# Reshaping a minibinder against Cryptosporidium sulfhydryl oxidase

The starting design is an 84-residue minibinder with three helices, set against a sulfhydryl oxidase from Cryptosporidium. Every structure and binding change described here is a computational prediction, not a measurement.

Target: MFWFKKRIDEQCKEENCKDNPIDPSNLEFVENRRGKPPNTKEIGRATWLYLHTIANQYPINPTEQDIEEWSKWFNSFTKLYPCKLCRTGISKVIKNFPPRLSNRDDFILWVCEFHNLINKDLGIETKPCNIKKLIEMYP

Starting design: QFSLFDDDGNDEEVDDALEDEERQFERQRRWYRRNGDDDDEDDEEDRRYIENLLRLIRQARRALRNGESSLEELRRVMREFFAQ

Predicted complex (target, then binder):
Amino acid sequence: MFWFKKRIDEQCKEENCKDNPIDPSNLEFVENRRGKPPNTKEIGRATWLYLHTIANQYPINPTEQDIEEWSKWFNSFTKLYPCKLCRTGISKVIKNFPPRLSNRDDFILWVCEFHNLINKDLGIETKPCNIKKLIEMYP
Amino acid sequence: QFSLFDDDGNDEEVDDALEDEERQFERQRRWYRRNGDDDDEDDEEDRRYIENLLRLIRQARRALRNGESSLEELRRVMREFFAQ
């Protein structure tokens, strides 16, 4: 966990940083939720933001190992999504519409198409997939 | 052709998944009953969301048990899960 300690130290840029323990209530992921269950709608929204964002970080020209690693990651990610009903449906879609991982533009467009496919299936309005706008929207 | 909803012998699988979701939201409803703050706007919104979702889940399960089409009910449930 050395990178955690280094990161915490780097984030303390205030004057008068004290030799006090880190207050857990000041850490983003440990803010007081009072044991409140996460809202499923909130998880869904965060997941789409994550997927569109990480697609922009996919290698422009991936190696064979990159494709294998990201394929395994995506497969696990969808199988572990915290919603059993969602996992069942996503598995059916992914079986016939696997991610395009040949290059970054392909994966960016695929995520947009995947998002639209789910929205269309649910009767939600779809959005045009424009590579330049997707890159700008999820820098 | 690519669909969240598949027709192959999946009524039992879908009902099992809906049962899991129902149990999860029942636990969440109990948490808010014990720990919810009536004056907190976010807590009140979450209560309404949970109650609405339980209603939709139960409607979908009833349709499945009656041999009726459950597709529209399932869409309503899944819209709440895939919001954006």

The binder's opening loop lies over the target's Val93, Leu117 and Leu122. Helix 1 runs past the target's Lys84 and Leu85 toward Pro37, helix 2 offers aspartates to Arg34 and Lys36, and helix 3 and the tail reach Cys86 and Trp48. Substitutions always refer to the binder, and each design is built from and compared with the best design so far.

## p.Glu13Gln/p.Leu18Ile/p.Phe25Pro

This design is predicted to bind far more weakly. The original helix 1 residues only graze the target's Thr88, Leu85 and Thr40, respectively, yet the variant cannot be placed reliably. Proline disrupts helices and is the natural suspect, though it is not tested alone.

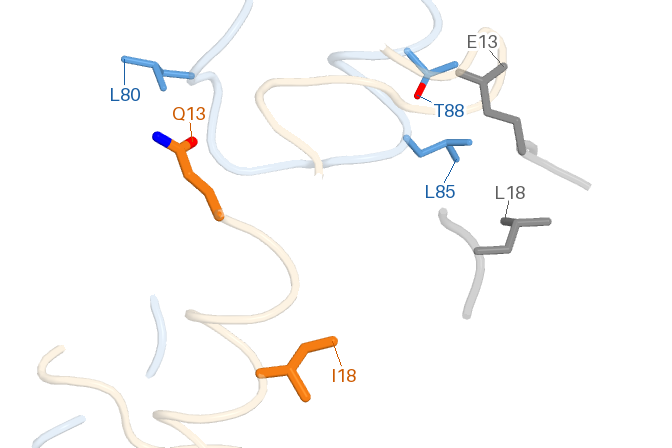
p.Glu13Gln and p.Leu18Ile, overlaid on the earlier pose near the target's Leu85 and Thr88, with old side chains gray, new ones orange and target residues blue. In every panel, a dashed line is a polar contact in that particular model; a bond that most other predictions lack is treated as absent in the text.

## p.Asp7Glu/p.Asp20Ala

The pair is predicted to be harmless. Loop position 7 makes no lasting contact either way. On helix 1, Ala20 still rests against the target's Lys84 but lacks the aspartate's salt bridge, which therefore seems dispensable.

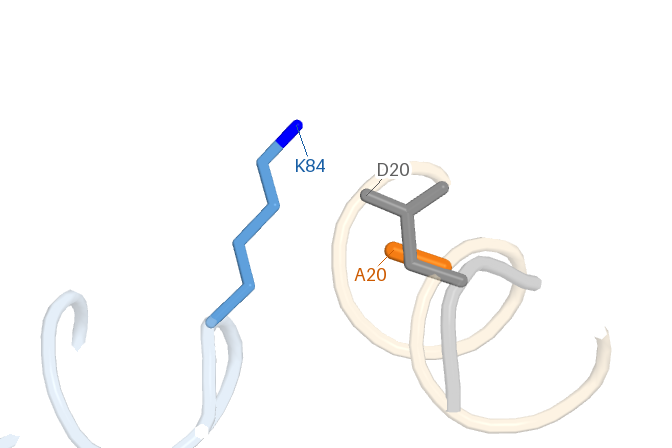
p.Asp20Ala beside the target's Lys84.

## p.Gln28Leu/p.Asp46Asn

The result is a predicted loss. Leu28 meets the target's Pro37, as glutamine did, while Asn46 on helix 2 trades a salt bridge with the target's Lys36 for a hydrogen bond to Asn39. The binder's Trp31 also loses its hold on the target's Arg34 and Gly35. Either substitution could be responsible.

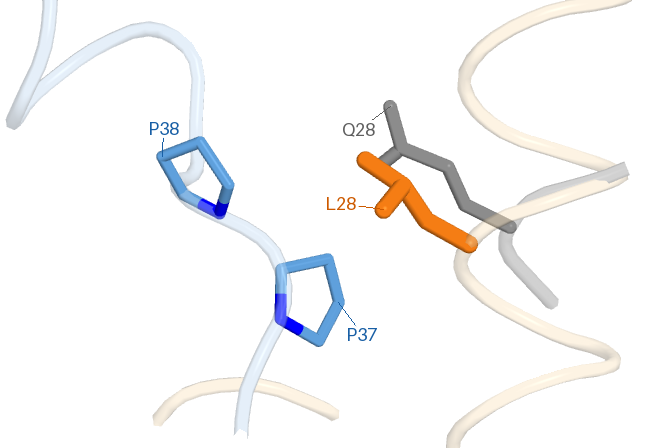
p.Gln28Leu beside the target's Pro37 and Pro38.

## p.Arg29Gln/p.Met78Arg

This design scores far below the best so far. Position 29 stays clear of the target. Arg78 on helix 3 keeps methionine's contact with the target's Leu85 and adds a hydrogen bond to Thr88, but placing a charge in these greasy surroundings probably costs more than the bond returns.

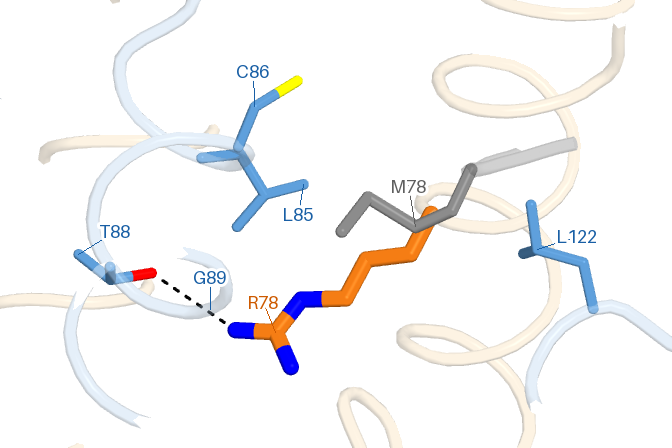
p.Met78Arg among the target's Leu85, Cys86, Thr88 and Leu122.

## p.Phe5Leu/p.Glu21Phe

Together these are predicted to be very harmful, and no dependable pose emerges. Phe5 had rested on the target's Asp121 and Leu122, while Glu21 on helix 1 had hydrogen-bonded to the backbone of the target's Lys84. A phenylalanine side chain cannot make that bond, which may be part of the problem.

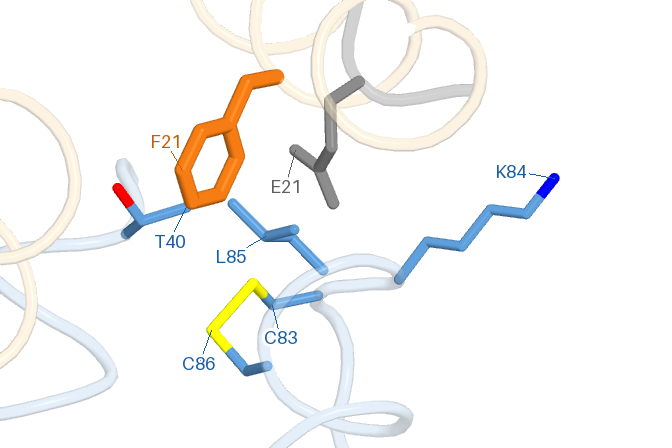
p.Glu21Phe near the target's Cys83, Lys84 and Leu85.

## p.Phe2Ile/p.Ser3Arg

This design is predicted to bind more tightly. Ile2 keeps phenylalanine's contacts with the target's Asn96 and Leu117, exchanging Phe97 for Val93. Arg3 replaces serine's hydrogen bond to the target's Asp121 with packing and a salt bridge, and the binder's Phe5 shifts toward the target's Leu85.

A branched hydrocarbon and a positive charge plausibly suit this hydrophobic patch with its acidic edge. Both substitutions carry forward.

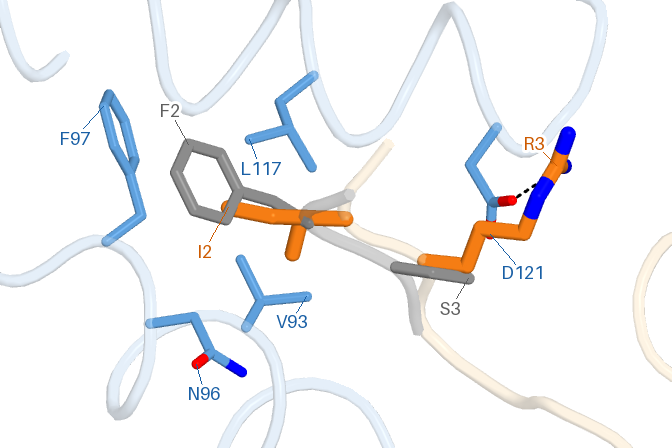
p.Phe2Ile and p.Ser3Arg beside the target's Val93, Asn96, Leu117 and Asp121.

## p.Glu21Arg/p.Asp40Glu

A large predicted loss follows. Glu21 had been hydrogen-bonding to the backbone of the target's Lys84 and Leu85, whereas Arg21 turns to Thr40 and Cys83. Binder loop position 40 gives up only a glancing touch on the target's Arg34, so the lost backbone bonds are the likelier cause.

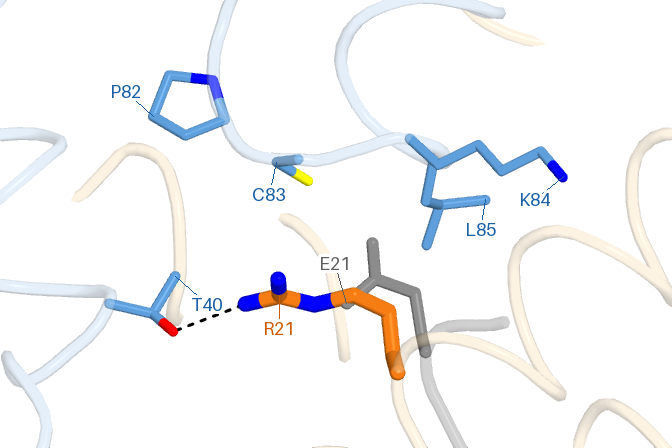
p.Glu21Arg near the target's Thr40, Cys83, Lys84 and Leu85.

## p.Glu21Tyr/p.Tyr49Phe

This is a much poorer predicted binder. Tyr21 lies against the target's Cys83 and Leu85 and keeps the backbone bond to Lys84, but not the one to Leu85. On helix 2, Phe49 loses tyrosine's contact with the target's Lys41. A ring at position 21 may fit badly where a carboxylate sat.

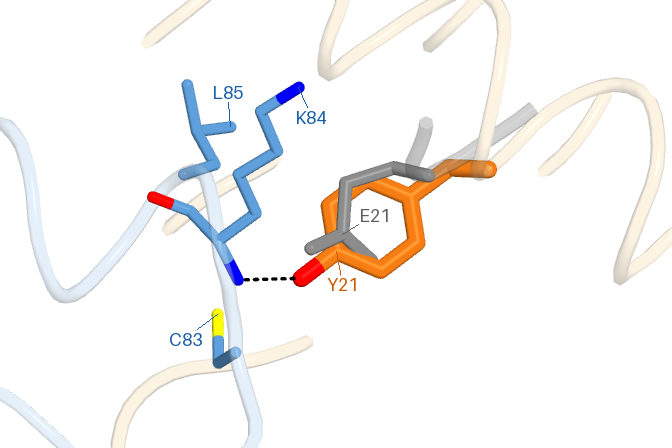
p.Glu21Tyr beside the target's Cys83, Lys84 and Leu85.

## p.Glu21Asp/p.Tyr49Phe/p.Phe81Val

This combination scores above the best design so far. The shorter Asp21 retains the backbone bonds to the target's Lys84 and Leu85 and nestles against Cys83. Phe49 now touches the target's Asn39 as well as Lys41. Val81 on helix 3 keeps the target's Thr40 and Cys86 but releases Cys83.

All three carry forward, and none can be credited alone. Since Phe49 appears here too, the previous loss probably came from Tyr21.

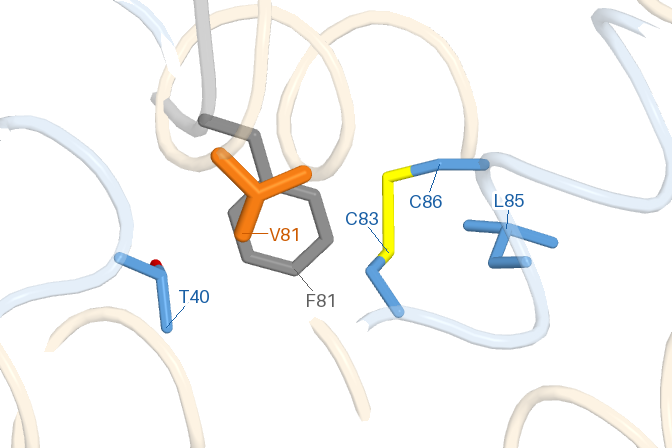
p.Phe81Val near the target's Thr40, Cys83 and Cys86.

## p.Asp42Glu/p.Asp46Asn

Predicted binding is essentially unchanged, so neither is kept. Position 42 loses a faint contact with the target's Lys36. Asn46 keeps the hydrogen bond to the target's Asn39 and gives up the Lys36 salt bridge, but also removes a negative charge near the target's Glu42. Those effects may cancel.

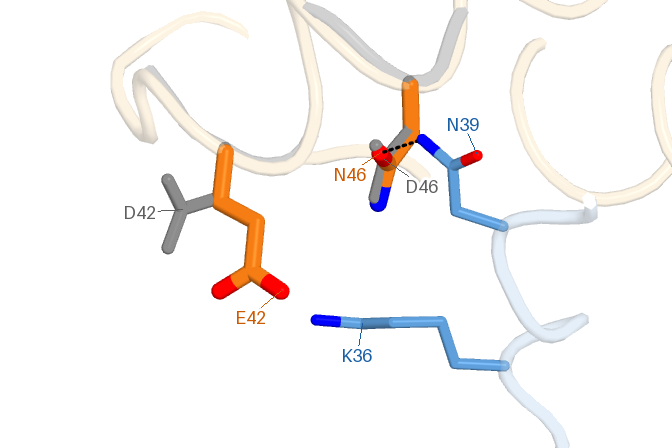
p.Asp46Asn and p.Asp42Glu near the target's Lys36 and Asn39.

## p.Phe25His/p.Asn35Glu

The pair is predicted to weaken binding sharply, leaving the pose uncertain. On helix 1, Phe25 had been leaning on the target's Thr40, while Asn35 only brushed Arg34. The more polar histidine may be a poor stand-in for a hydrophobic ring.

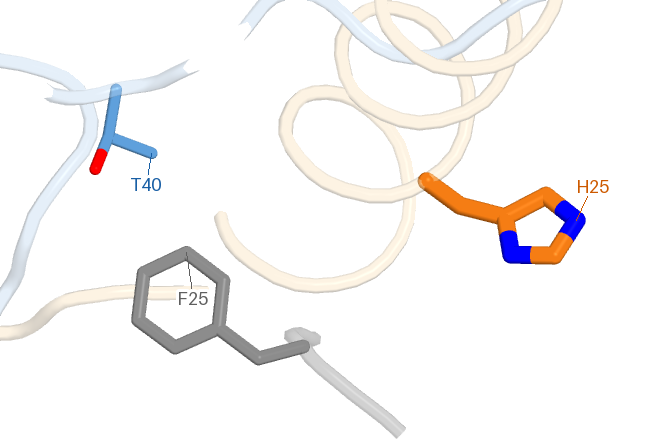
p.Phe25His, overlaid on the earlier pose beside the target's Thr40.

## p.Asn35Glu/p.Asp42Glu

This design scores level with the best so far. Glu35 skims the target's Arg34, as asparagine did. The binder's Glu42 gains a salt bridge with the target's Lys36 but approaches the target's own Glu42, a like charge. With Glu35 tolerated here, His25 looks responsible for the preceding loss.

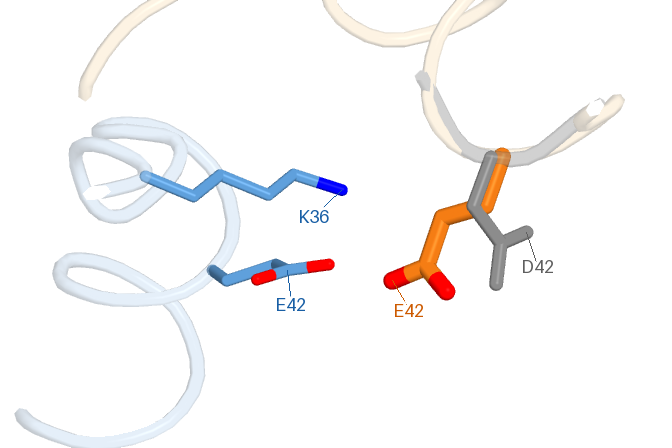
p.Asp42Glu near the target's Lys36 and Glu42.

## p.Val14Ile/p.Asp46Asn

These substitutions are predicted to be harmless. Ile14 on helix 1 makes fuller contact with the target's Leu85 than valine, and Asn46 again leaves the target's Lys36 while holding Asn39. This tolerance of Asn46 suggests that Leu28 drove the earlier loss, although the background has since changed.

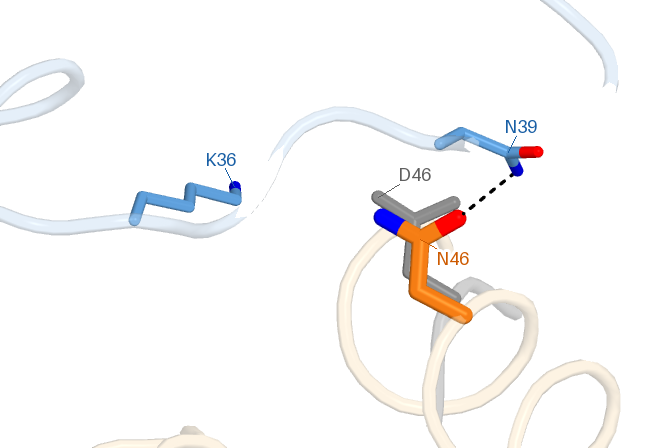
p.Asp46Asn near the target's Lys36 and Asn39.

## p.Asp20Ala/p.Asn35Glu

There is no clear predicted gain or loss. Ala20 again touches the target's Lys84 without a salt bridge, and Glu35 stays on the fringe near the target's Arg34. Neither position appears demanding.

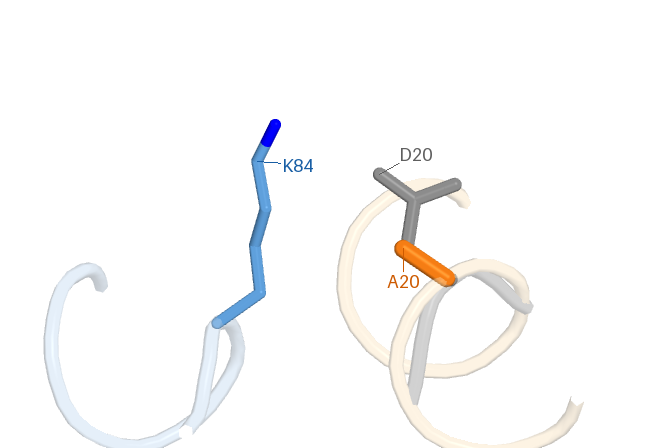
p.Asp20Ala next to the target's Lys84.

## p.Leu4Met/p.Phe49Tyr

The design is predicted to bind about as tightly. Met4 covers the target's Gly89, Val93, Ile118 and Leu122 as leucine did, and preserves the backbone hydrogen bond to Asp121. Tyr49 adds a bond to the backbone of the target's Lys41 with no evident benefit. Both sites seem to accept similar side chains.

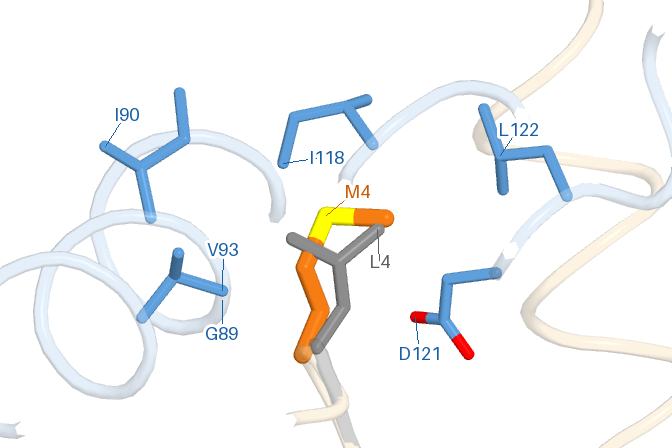
p.Leu4Met among the target's Val93, Ile118, Asp121 and Leu122.

## p.Arg3Ser/p.Gln28Glu

This is a poorer predicted binder. Ser3 hydrogen-bonds to the target's Asp121 where arginine had packed, and the binder's Arg75 loses its salt bridge to that aspartate. Glu28 still meets the target's Pro37, but brings a charge to a nonpolar ring. Either change may contribute.

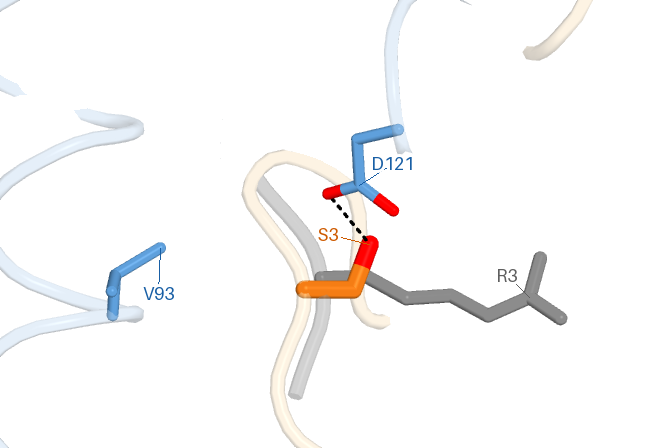
p.Arg3Ser near the target's Val93 and Asp121.

## p.Phe25His/p.Asp46Asn/p.Arg76Glu

The trio scores far below the best so far and has no trustworthy pose. Arg76 on helix 3 had no lasting target contact, and losing Asp46's bridge to the target's Lys36 was tolerated before. Suspicion again falls on replacing Phe25 beside the target's Thr40, though Glu76 is not tested separately.

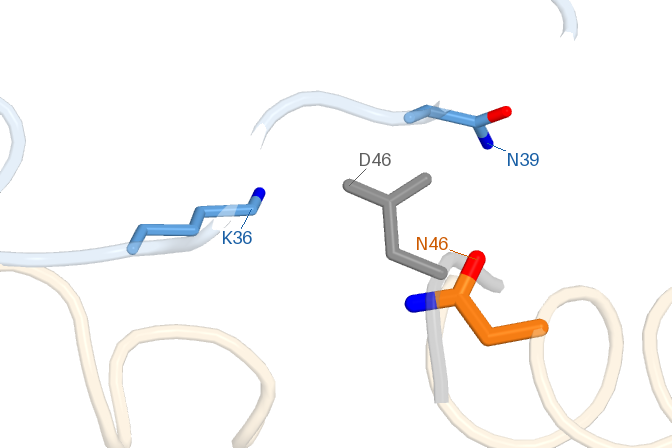
p.Asp46Asn, overlaid on the earlier pose near the target's Lys36 and Asn39.

## The final design

The best design overall carries p.Phe2Ile/p.Ser3Arg/p.Glu21Asp/p.Tyr49Phe/p.Phe81Val. It is predicted to bind far more tightly than the start, with a confidently modelled interface.

Final design: QIRLFDDDGNDEEVDDALEDDERQFERQRRWYRRNGDDDDEDDEEDRRFIENLLRLIRQARRALRNGESSLEELRRVMREVFAQ

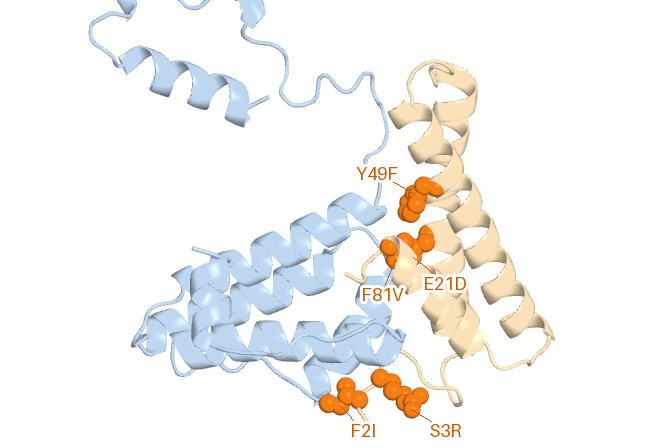
The final complex, with the target pale blue, the binder pale orange and side chains that differ from the start as orange spheres.

## What this target wants

The predictions favor hydrophobic binder residues over the target's Val93, Leu117 and Leu122: isoleucine at 2 and leucine or methionine at 4, with Arg3 beside the target's Asp121. Centrally, they favor a short acid at 21 for the target's Lys84 and Leu85 backbone, Phe25 against Thr40, and Met78 and Val81 near Cys86. Position 49 accepts phenylalanine or tyrosine. The binder's Trp31, by the target's Pro37, and Phe82, by Trp48, also carry contacts but were never varied.

Gln28 appears worth keeping, while the salt bridges from binder positions 20 and 46 look optional. Although every design combined substitutions, the predictions argue against aromatic residues or arginine at 21, proline or histidine at 25, and arginine at 78.